The target is thioredoxin from Bacteroidota.

Target sequence: MNPKNIDFQLKNGYVLVDFWASWCAPCKMMAPELNELAEDTSLKLTVAKVNVEQYQQLANKYKIKNLPTLVLFHKGKEVHRLIGFKNKKAIVKEIQSFLS

Starting nanobody, numbered sequentially along the chain: EVQLQASGGGLVQAGGSLRLSCAASGRTFSNGAMAWFRQAPGKEREFVTAIRWSTGEASYTDSVKGRFTISRDNAKNTVYLEMNSLKPEDTAVYYCATILVPLLGPLGNEDDYDYWGQGTQVTVSS

Folding the sequences together gives this model.
């Protein structure tokens, strides 16, 4: 698989990318919240995941220093990030103004 | 909540063919991925192949390239694994697994998949 798939995933609309790792307990606690968020079609938001253990170059590119980190992209460009555990309601509250 | 049902395993002679199916119950999957992993007795589970739901793009481990083909039927929420030119080394329990959101990066890490089927036994005799 090549960079074209990454460009496709980040290029369309709003994409919230979860940078996580298998050793990160808060990341695992947040996963159900993100699955819930991904199912909310009213937000017009795509949720995607990057395992930093398996894709270190992407984590390095976006200078991910703490986990979990959520990065909001609009048409491939970072517009916001959230650091640390947050539930669905907190995530929505922080990003909803960008989604209009 | 997603349930996965893997089927199609069996006993086959070396050089033979089998088709595995993995049916997902529940929601339509438009952006995630489905993968096959296998575990031979006494060995760690290993990646075999995966397909992205949205694009149909497939990834294969080197030892099965040219012999195995993964495909999807989005209408039936099902993926298939066509296994040809089977070797005794392909003997394993084959598990399907899925994630409902896009994975950015490699598809072959089992820790990335949230839902797992029970598996289906494939036995290739010499």
């Amino acid at each position: 698989m090549n960079p074209k798939n990454i460009d496709f995933q980040l290029k369309n609309g709003y994409v919230l990318v979860d940078f996580w790792a298998s050793w990160c307990a808060p990341c695992k606690m947040m996963a159900p919240e993100l699955n819930e968020l991904a199912e909310d079609t009213s937000l017009k938001l795509t949720v995607a995941k990057v395992n930093v253990e398996q894709y270190q170059q992407l984590a390095n590119k976006y200078k991910i220093k703490n986990l979990p980190t959520l990065v909001l992209f609009h048409k491939g460009k970072e517009v916001h990030r959230l650091i640390g555990f947050k539930n669905k309601k907190a995530i929505v509250k922080e990003i909803q103004s960008f989604l209009s | 909540e997603v349930q996965l049902q893997a089927s199609g395993g069996g006993l086959v002679q070396a050089g033979g063919s089998l088709r595995l199916s993995c049916a997902a119950s529940g929601r339509t999957f438009s952006n995630g991925a489905m993968a096959w992993f296998r575990q031979a007795p006494g060995k760690e589970r290993e990646f075999v192949t995966a397909i992205r739901w949205s694009t149909g793009e497939a990834s294969y481990t080197d030892s099965v390239k040219g012999r195995f083909t993964i495909s999807r039927d989005n209408a039936k929420n099902t993926v298939y694994l066509e296994m040809n030119s089977l070797k005794p080394e392909d003997t394993a329990v084959y598990y399907c697994a899925t994630i409902l959101v896009p994975l950015l990066g490699p598809l072959g890490n089992e820790d990335d998949y949230d839902y797992w089927g029970q598996g289906t036994q494939v036995t290739v005799s010499s």

Nothing here is measured; all structures and effects on binding are model predictions.

## Variant 1: p.Gly105Asp

Binder Gly105, in CDR3, grazes target Tyr55. When p.Gly105Asp is modeled, the complex is greatly destabilized, and the starting design remains the current lead. No reliable binding arrangement emerges. The loop may need glycine's flexibility or lack room for a charged side chain.

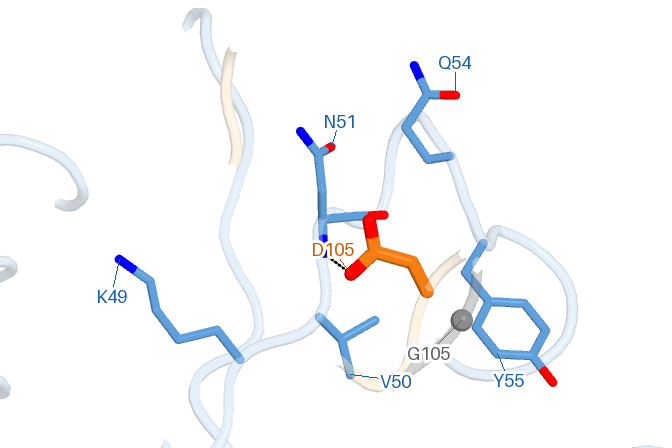
The p.Gly105Asp swap near target Gln54 and Tyr55, with the old side chain gray, the new one orange and target residues blue. The close-ups each come from a single predicted structure, whose polar contacts are dashed; only those that persist from model to model count as bonds in the text.

## Variant 2: p.Leu103Pro

CDR3 Leu103 only brushes target Lys49. When p.Leu103Pro is introduced, predicted binding improves greatly, making this the current lead. Proline touches Lys49 just as lightly, but the binder shifts: its Asn31 reaches target Ala38 and Val47, and its Leu100 meets target Asn35, while some contacts with target Ala48, Asn51 and Gln54 disappear. Proline may favor a useful backbone shape in this particular loop sequence.

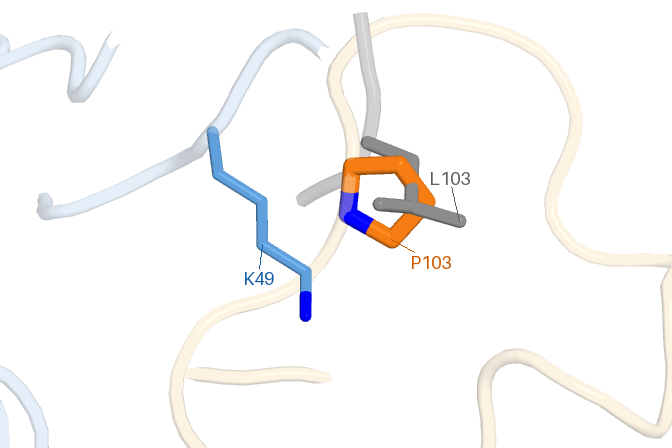
The p.Leu103Pro swap beside target Lys49.

## Variant 3: p.Pro102Leu

CDR3 Pro102 shares a backbone hydrogen bond with target Lys49. In the p.Pro102Leu variant, predicted recognition roughly equals that of the current lead, which is kept. The bond survives as the binder repositions. Its Ser30 gains hydrogen bonds to target Glu39 while its Arg27 loses a salt bridge there, possibly an even trade.

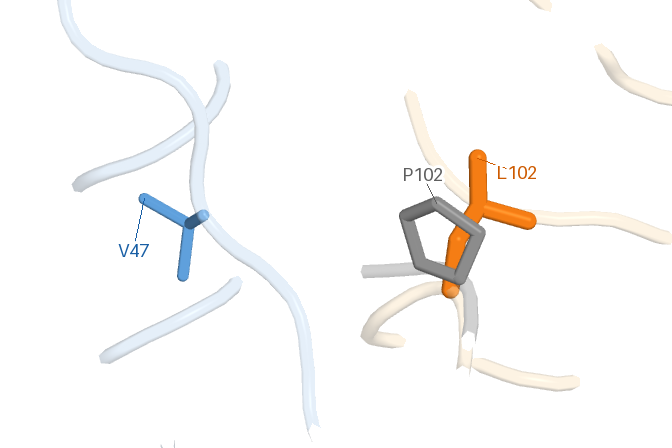
The p.Pro102Leu swap beside target Val47.

## Variant 4: p.Thr28Ile/p.Leu104Ile

CDR1 Thr28 has no steady contact, whereas CDR3 Leu104 nestles among target Ile6, Leu10, Val17, Ala48 and Val50. When p.Thr28Ile/p.Leu104Ile is modeled, the complex is destabilized, and both swaps are dropped. Ile104 keeps the backbone bond to target Lys49 but exchanges Val17 for Gln9. Beta branching may suit this hydrophobic patch less well, though neither swap is isolated.

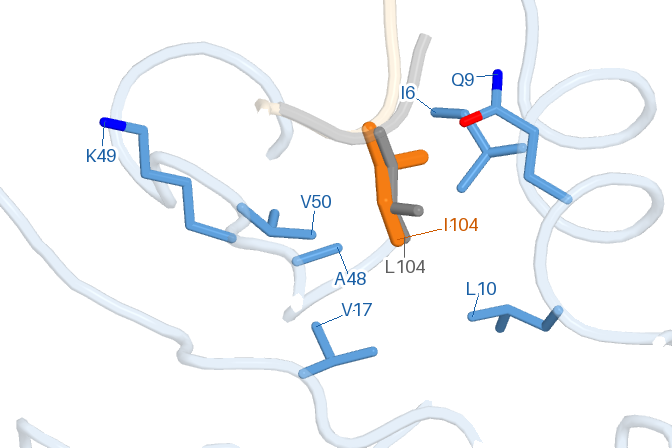
The p.Leu104Ile swap among target Ile6, Gln9, Leu10, Val17 and Val50.

## Variant 5: p.Arg52Ser

CDR2 Arg52 lightly touches target Gln9. When p.Arg52Ser is introduced, predicted binding is essentially unchanged, and arginine stays. Serine makes no lasting contact, suggesting that this touch contributes little.

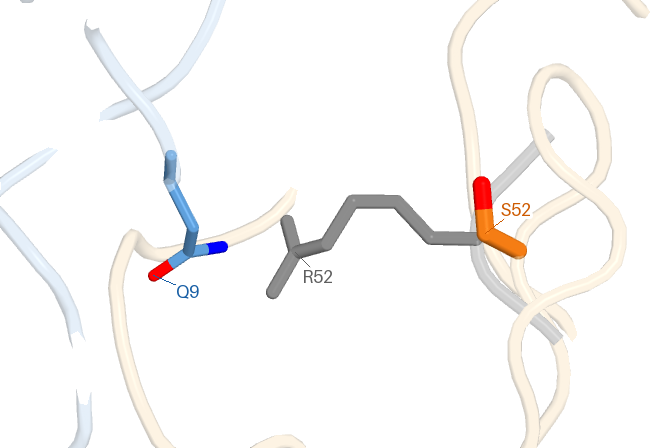
The p.Arg52Ser swap near target Gln9.

## Variant 6: p.Ser30Arg/p.Arg52Glu

CDR1 Ser30 skims target Ala38, Glu39 and Thr41, and binder Arg52 skims target Gln9. In the p.Ser30Arg/p.Arg52Glu variant, predicted recognition is poorer, so the current lead stands. Arg30 bonds to the target's Ala38 backbone and rests against Thr41, while Glu52 finds no partner. Binder Asn31 loses its hold on target Ala38 and Val47, which may outweigh new CDR3 contacts with target Lys49. Either swap could be responsible.

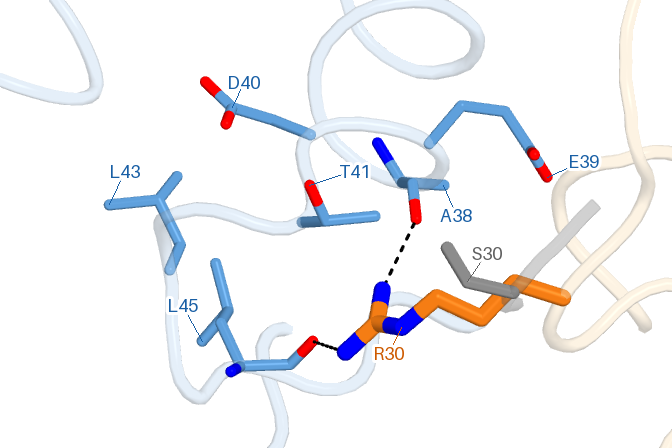
The p.Ser30Arg swap near target Ala38, Glu39 and Thr41.

## Variant 7: p.Pro102Tyr

Binder Pro102 holds target Lys49 through the backbone. When p.Pro102Tyr is modeled, the complex is destabilized, and proline stays. Tyrosine adds packing against target Met1 and Ala48 and a backbone bond to Val47. However, binder Asn31 loses target Ala38 and Val47, and binder Leu104 loses target Leu10. Accommodating the ring may unsettle the surrounding interface.

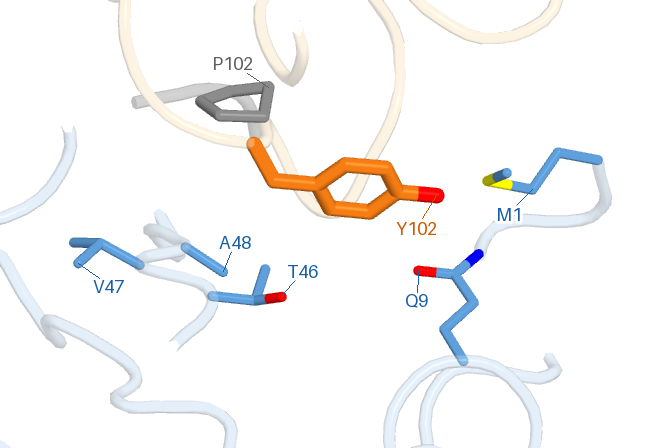
The p.Pro102Tyr swap near target Met1, Val47 and Ala48.

## Variant 8: p.Ser54Thr

CDR2 Ser54 just reaches target Thr46. Introducing p.Ser54Thr leaves predicted binding about the same, and the swap is not kept. Threonine's contact is equally faint, and binder Glu57 now meets target Phe8. This edge of the interface seems to matter little.

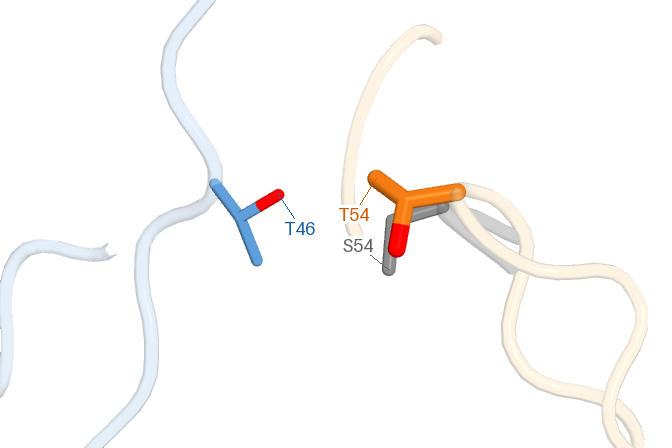
The p.Ser54Thr swap beside target Thr46.

## Variant 9: p.Thr28Asp

Binder Thr28 has no consistent target partner. In the p.Thr28Asp variant, predicted recognition is far poorer, and the current lead stands. The binder cannot be placed reliably, so contacts offer no explanation. Repulsion from nearby target Glu39 and Asp40 is one possibility.

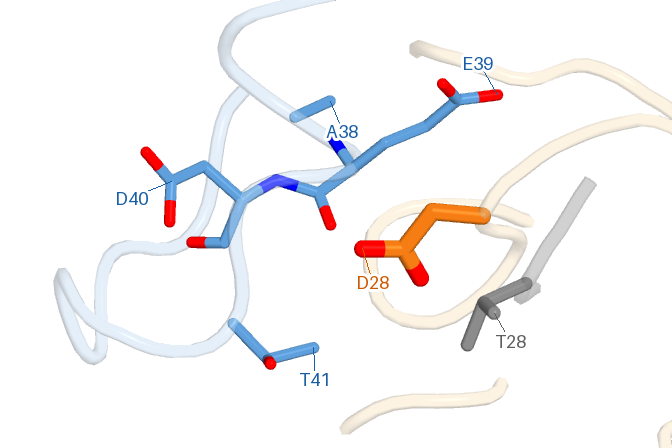
The p.Thr28Asp swap, overlaid on the earlier design's pose, near target Glu39 and Asp40.

## Variant 10: p.Ile99Val

CDR3 Ile99 grazes target Lys49. When p.Ile99Val is modeled, the complex is stabilized, and this becomes the current lead. Valine makes the same marginal contact, leaving the gain unexplained. Its smaller size might help the loop settle.

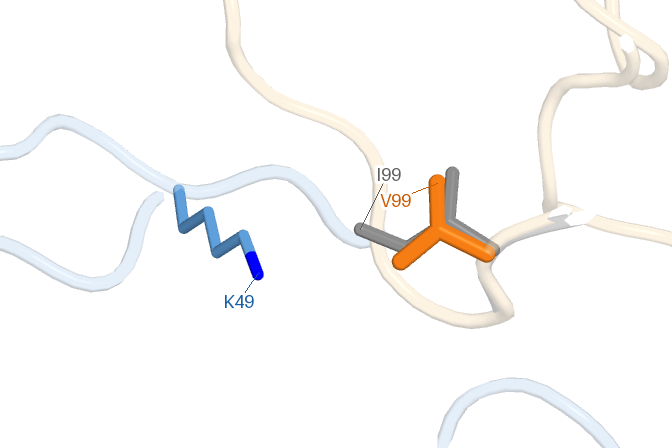
The p.Ile99Val swap beside target Lys49.

## Variant 11: p.Leu100Ser

CDR3 Leu100 rests against target Asn35. When p.Leu100Ser is introduced into the current lead, predicted binding weakens, and the swap is set aside. Serine still meets Asn35, and also touches and hydrogen-bonds to target Glu39. In this loop context, the bond may not repay the loss of leucine's bulk.

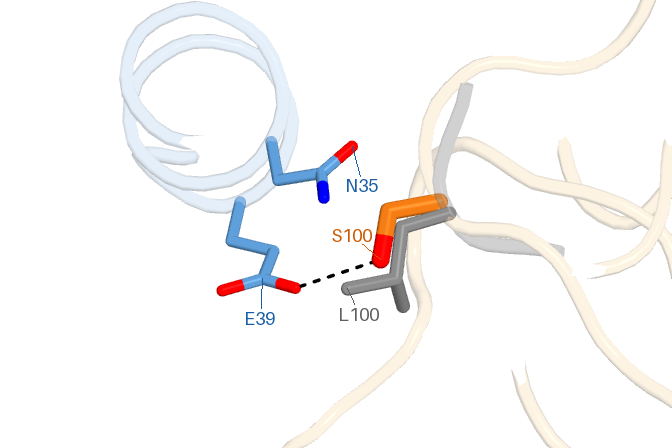
The p.Leu100Ser swap beside target Asn35 and Glu39.

## Variant 12: p.Pro102Leu

Binder Pro102, now in a loop carrying Val99, still bonds to the backbone of target Lys49. In this p.Pro102Leu variant, predicted recognition is poorer, and the current lead stays. Leucine adds a backbone bond to target Val47 and leans on Ala48. The cost may lie elsewhere: binder Asn31 loses packing against target Ala38 and Val47, and binder Arg52 loses a bond to target Gln9.

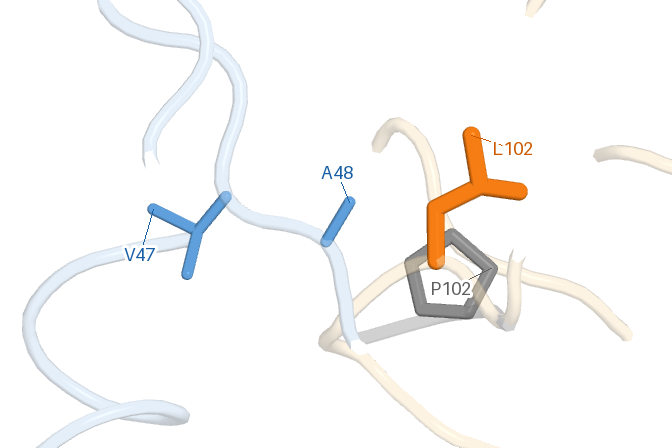
The p.Pro102Leu swap beside target Val47 and Ala48.

## Variant 13: p.Leu100Ser/p.Pro102Leu

Binder Leu100 contacts target Asn35, and binder Pro102 bonds to target Lys49. When p.Leu100Ser/p.Pro102Leu is modeled, the complex is stabilized, and both swaps join the current lead.

Ser100 bonds to target Glu39 and, through its backbone, to Asn35. Leu102 pairs with the backbones of target Val47 and Lys49 and lies against Ala48. In CDR1, Ser30 gains bonds to target Glu39, Asn31 moves its bond from target Val47 to Ala38, and Arg27 loses its salt bridge. Each swap alone hurts this same background, so the benefit depends on the pair. Perhaps replacing proline lets the small serine settle against the target helix.

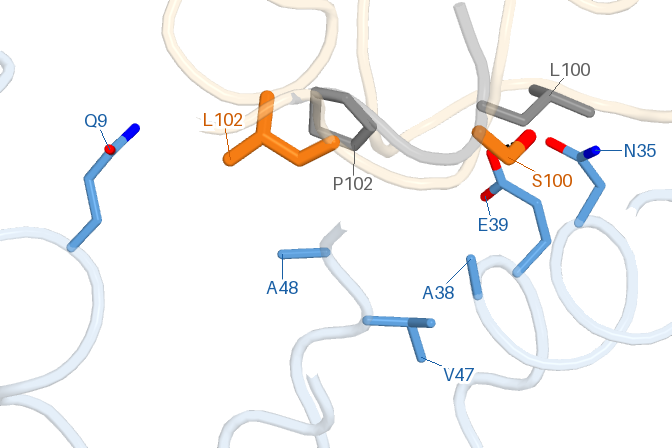
The p.Leu100Ser/p.Pro102Leu swaps near target Asn35, Glu39, Val47 and Ala48.

## Variant 14: p.Pro103Gln/p.Asp112Ile

In CDR3, Pro103 brushes target Lys49, and Asp112 bonds to it through its own backbone. When p.Pro103Gln/p.Asp112Ile is introduced, predicted binding weakens sharply, and neither swap is kept. Gln103 makes only glancing contacts, Ile112 moves against target Trp20, and CDR1 loses bonds to target Ala38 and Glu39. Altered loop shape or lost charge could contribute, but the effects cannot be separated.

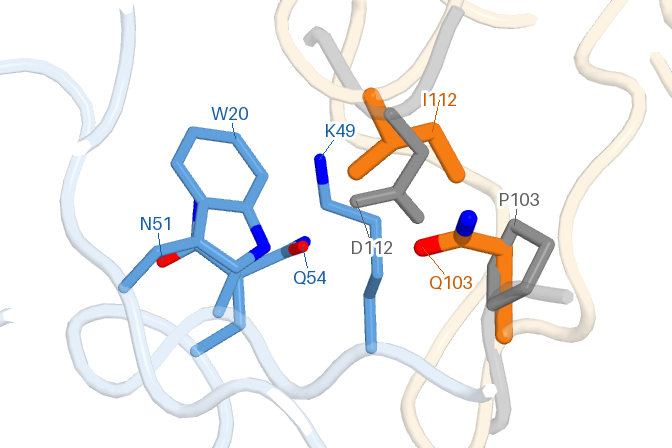
The p.Pro103Gln/p.Asp112Ile swaps near target Trp20, Lys49, Asn51 and Gln54.

## Variant 15: p.Pro103Leu

Binder Pro103 has only its faint contact with target Lys49. In the p.Pro103Leu variant, predicted recognition about matches the current lead, which keeps proline. The restored leucine packs against Lys49, and binder Leu102 reaches target Thr46, perhaps offsetting lost CDR1 bonds to target Ala38 and Glu39. Proline's earlier advantage appears to depend on its neighbors.

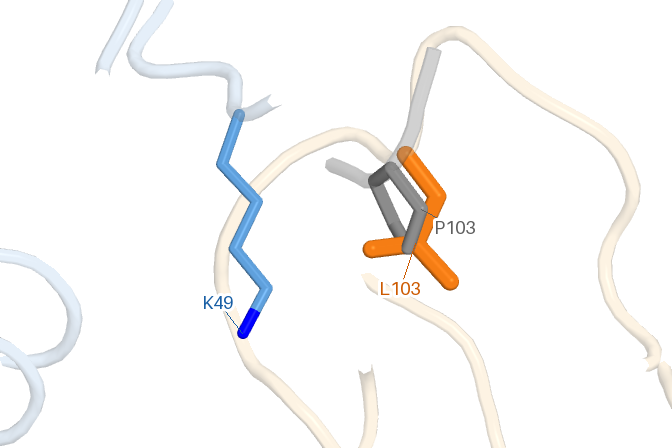
The p.Pro103Leu swap beside target Lys49.

## Variant 16: p.Asp114Tyr

CDR3 Asp114 forms a salt bridge with target Lys49 and a hydrogen bond to Asn35. When p.Asp114Tyr is modeled, the complex is strongly destabilized, and aspartate stays. Tyrosine lies against target Pro32 and Asn35 but makes neither polar link, and CDR1 loses hydrogen bonds too. Ring packing apparently cannot replace the charge pairing.

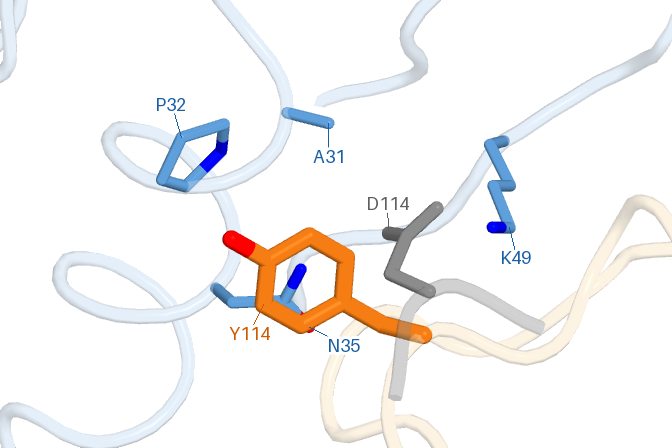
The p.Asp114Tyr swap near target Pro32, Asn35 and Lys49.

## Variant 17: p.Ser100Asn

Binder Ser100 touches and bonds to target Asn35 and Glu39. When p.Ser100Asn is introduced, predicted binding is much weaker, and serine stays. Asparagine bonds to both but no longer packs against Glu39, and CDR1 reverts to its earlier contacts. The larger polar side chain may disturb the close fit against the helix.

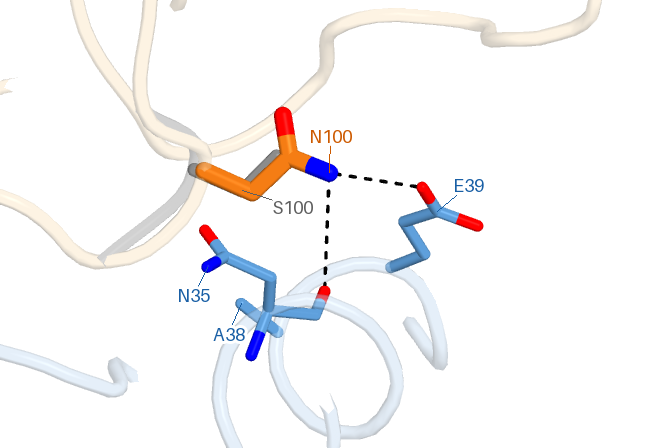
The p.Ser100Asn swap near target Asn35, Ala38 and Glu39.

## Variant 18: p.Asn109Ser/p.Tyr115Gln

In CDR3, Asn109 skims target Asn51 and Gln54, while Tyr115 rests on target Asn35. In the p.Asn109Ser/p.Tyr115Gln variant, predicted recognition is far poorer, and both swaps are dropped. Ser109 grazes only Gln54, Gln115 has no stable contact, and CDR1 again loses bonds to target Ala38 and Glu39. Lost aromatic packing is a plausible cause, though neither swap is tested alone.

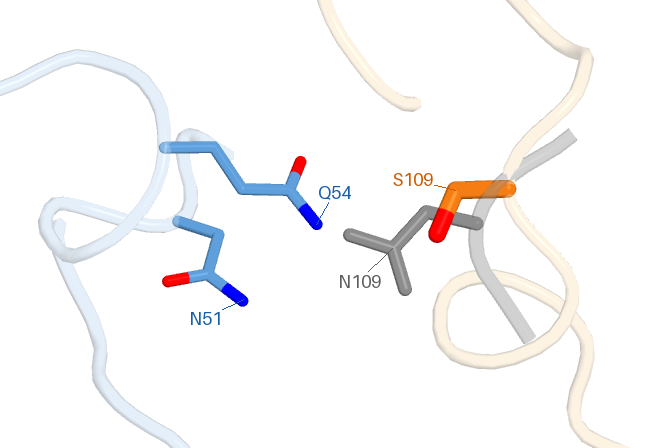
The p.Asn109Ser swap near target Asn51 and Gln54.

## What this target wants

The best design is variant 13, carrying p.Ile99Val/p.Leu100Ser/p.Pro102Leu/p.Leu103Pro. It is predicted to bind far better than the start, with a confidently modeled interface.

Final sequence: EVQLQASGGGLVQAGGSLRLSCAASGRTFSNGAMAWFRQAPGKEREFVTAIRWSTGEASYTDSVKGRFTISRDNAKNTVYLEMNSLKPEDTAVYYCATVSVLPLGPLGNEDDYDYWGQGTQVTVSS

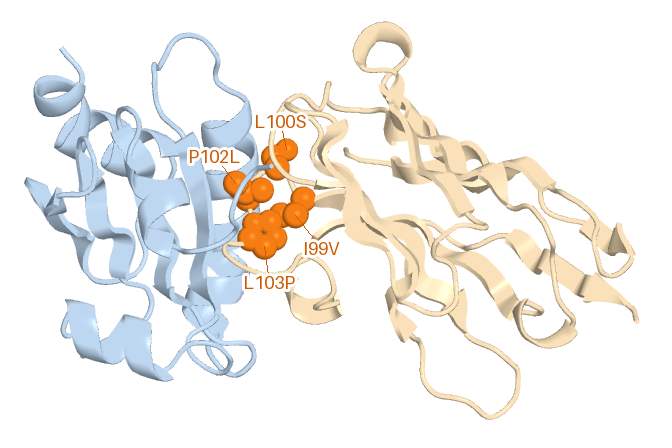
The final complex, with the target pale blue, the binder pale orange and side chains that differ from the start as orange spheres.

The predictions favor a CDR3 that pairs its backbone with the target strand at Val47 and Lys49, using binder Leu102 and Leu104. Aliphatic side chains supply the packing: binder Val101 sits between the target's helix and strand, and binder Leu104 covers target Ile6, Val17, Ala48 and Val50.

At target Asn35 and Glu39, they favor a small polar serine at binder position 100, provided Leu102 accompanies it, with hydrogen bonds from binder Ser30 and Asn31 in support. An acidic side chain at binder 114 links target Lys49 and Asn35, and the aromatic binder Tyr115 is probably worth keeping. Binder position 99 prefers valine to isoleucine, while the benefit of Pro103 depends on context.

In the binder, the predictions disfavor aspartate at 28 or 105, asparagine at 100, and tyrosine at 102 or 114, and single CDR2 swaps offer no clear gain. Neighboring CDR3 swaps are best judged together, since an added local contact often comes with losses in CDR1.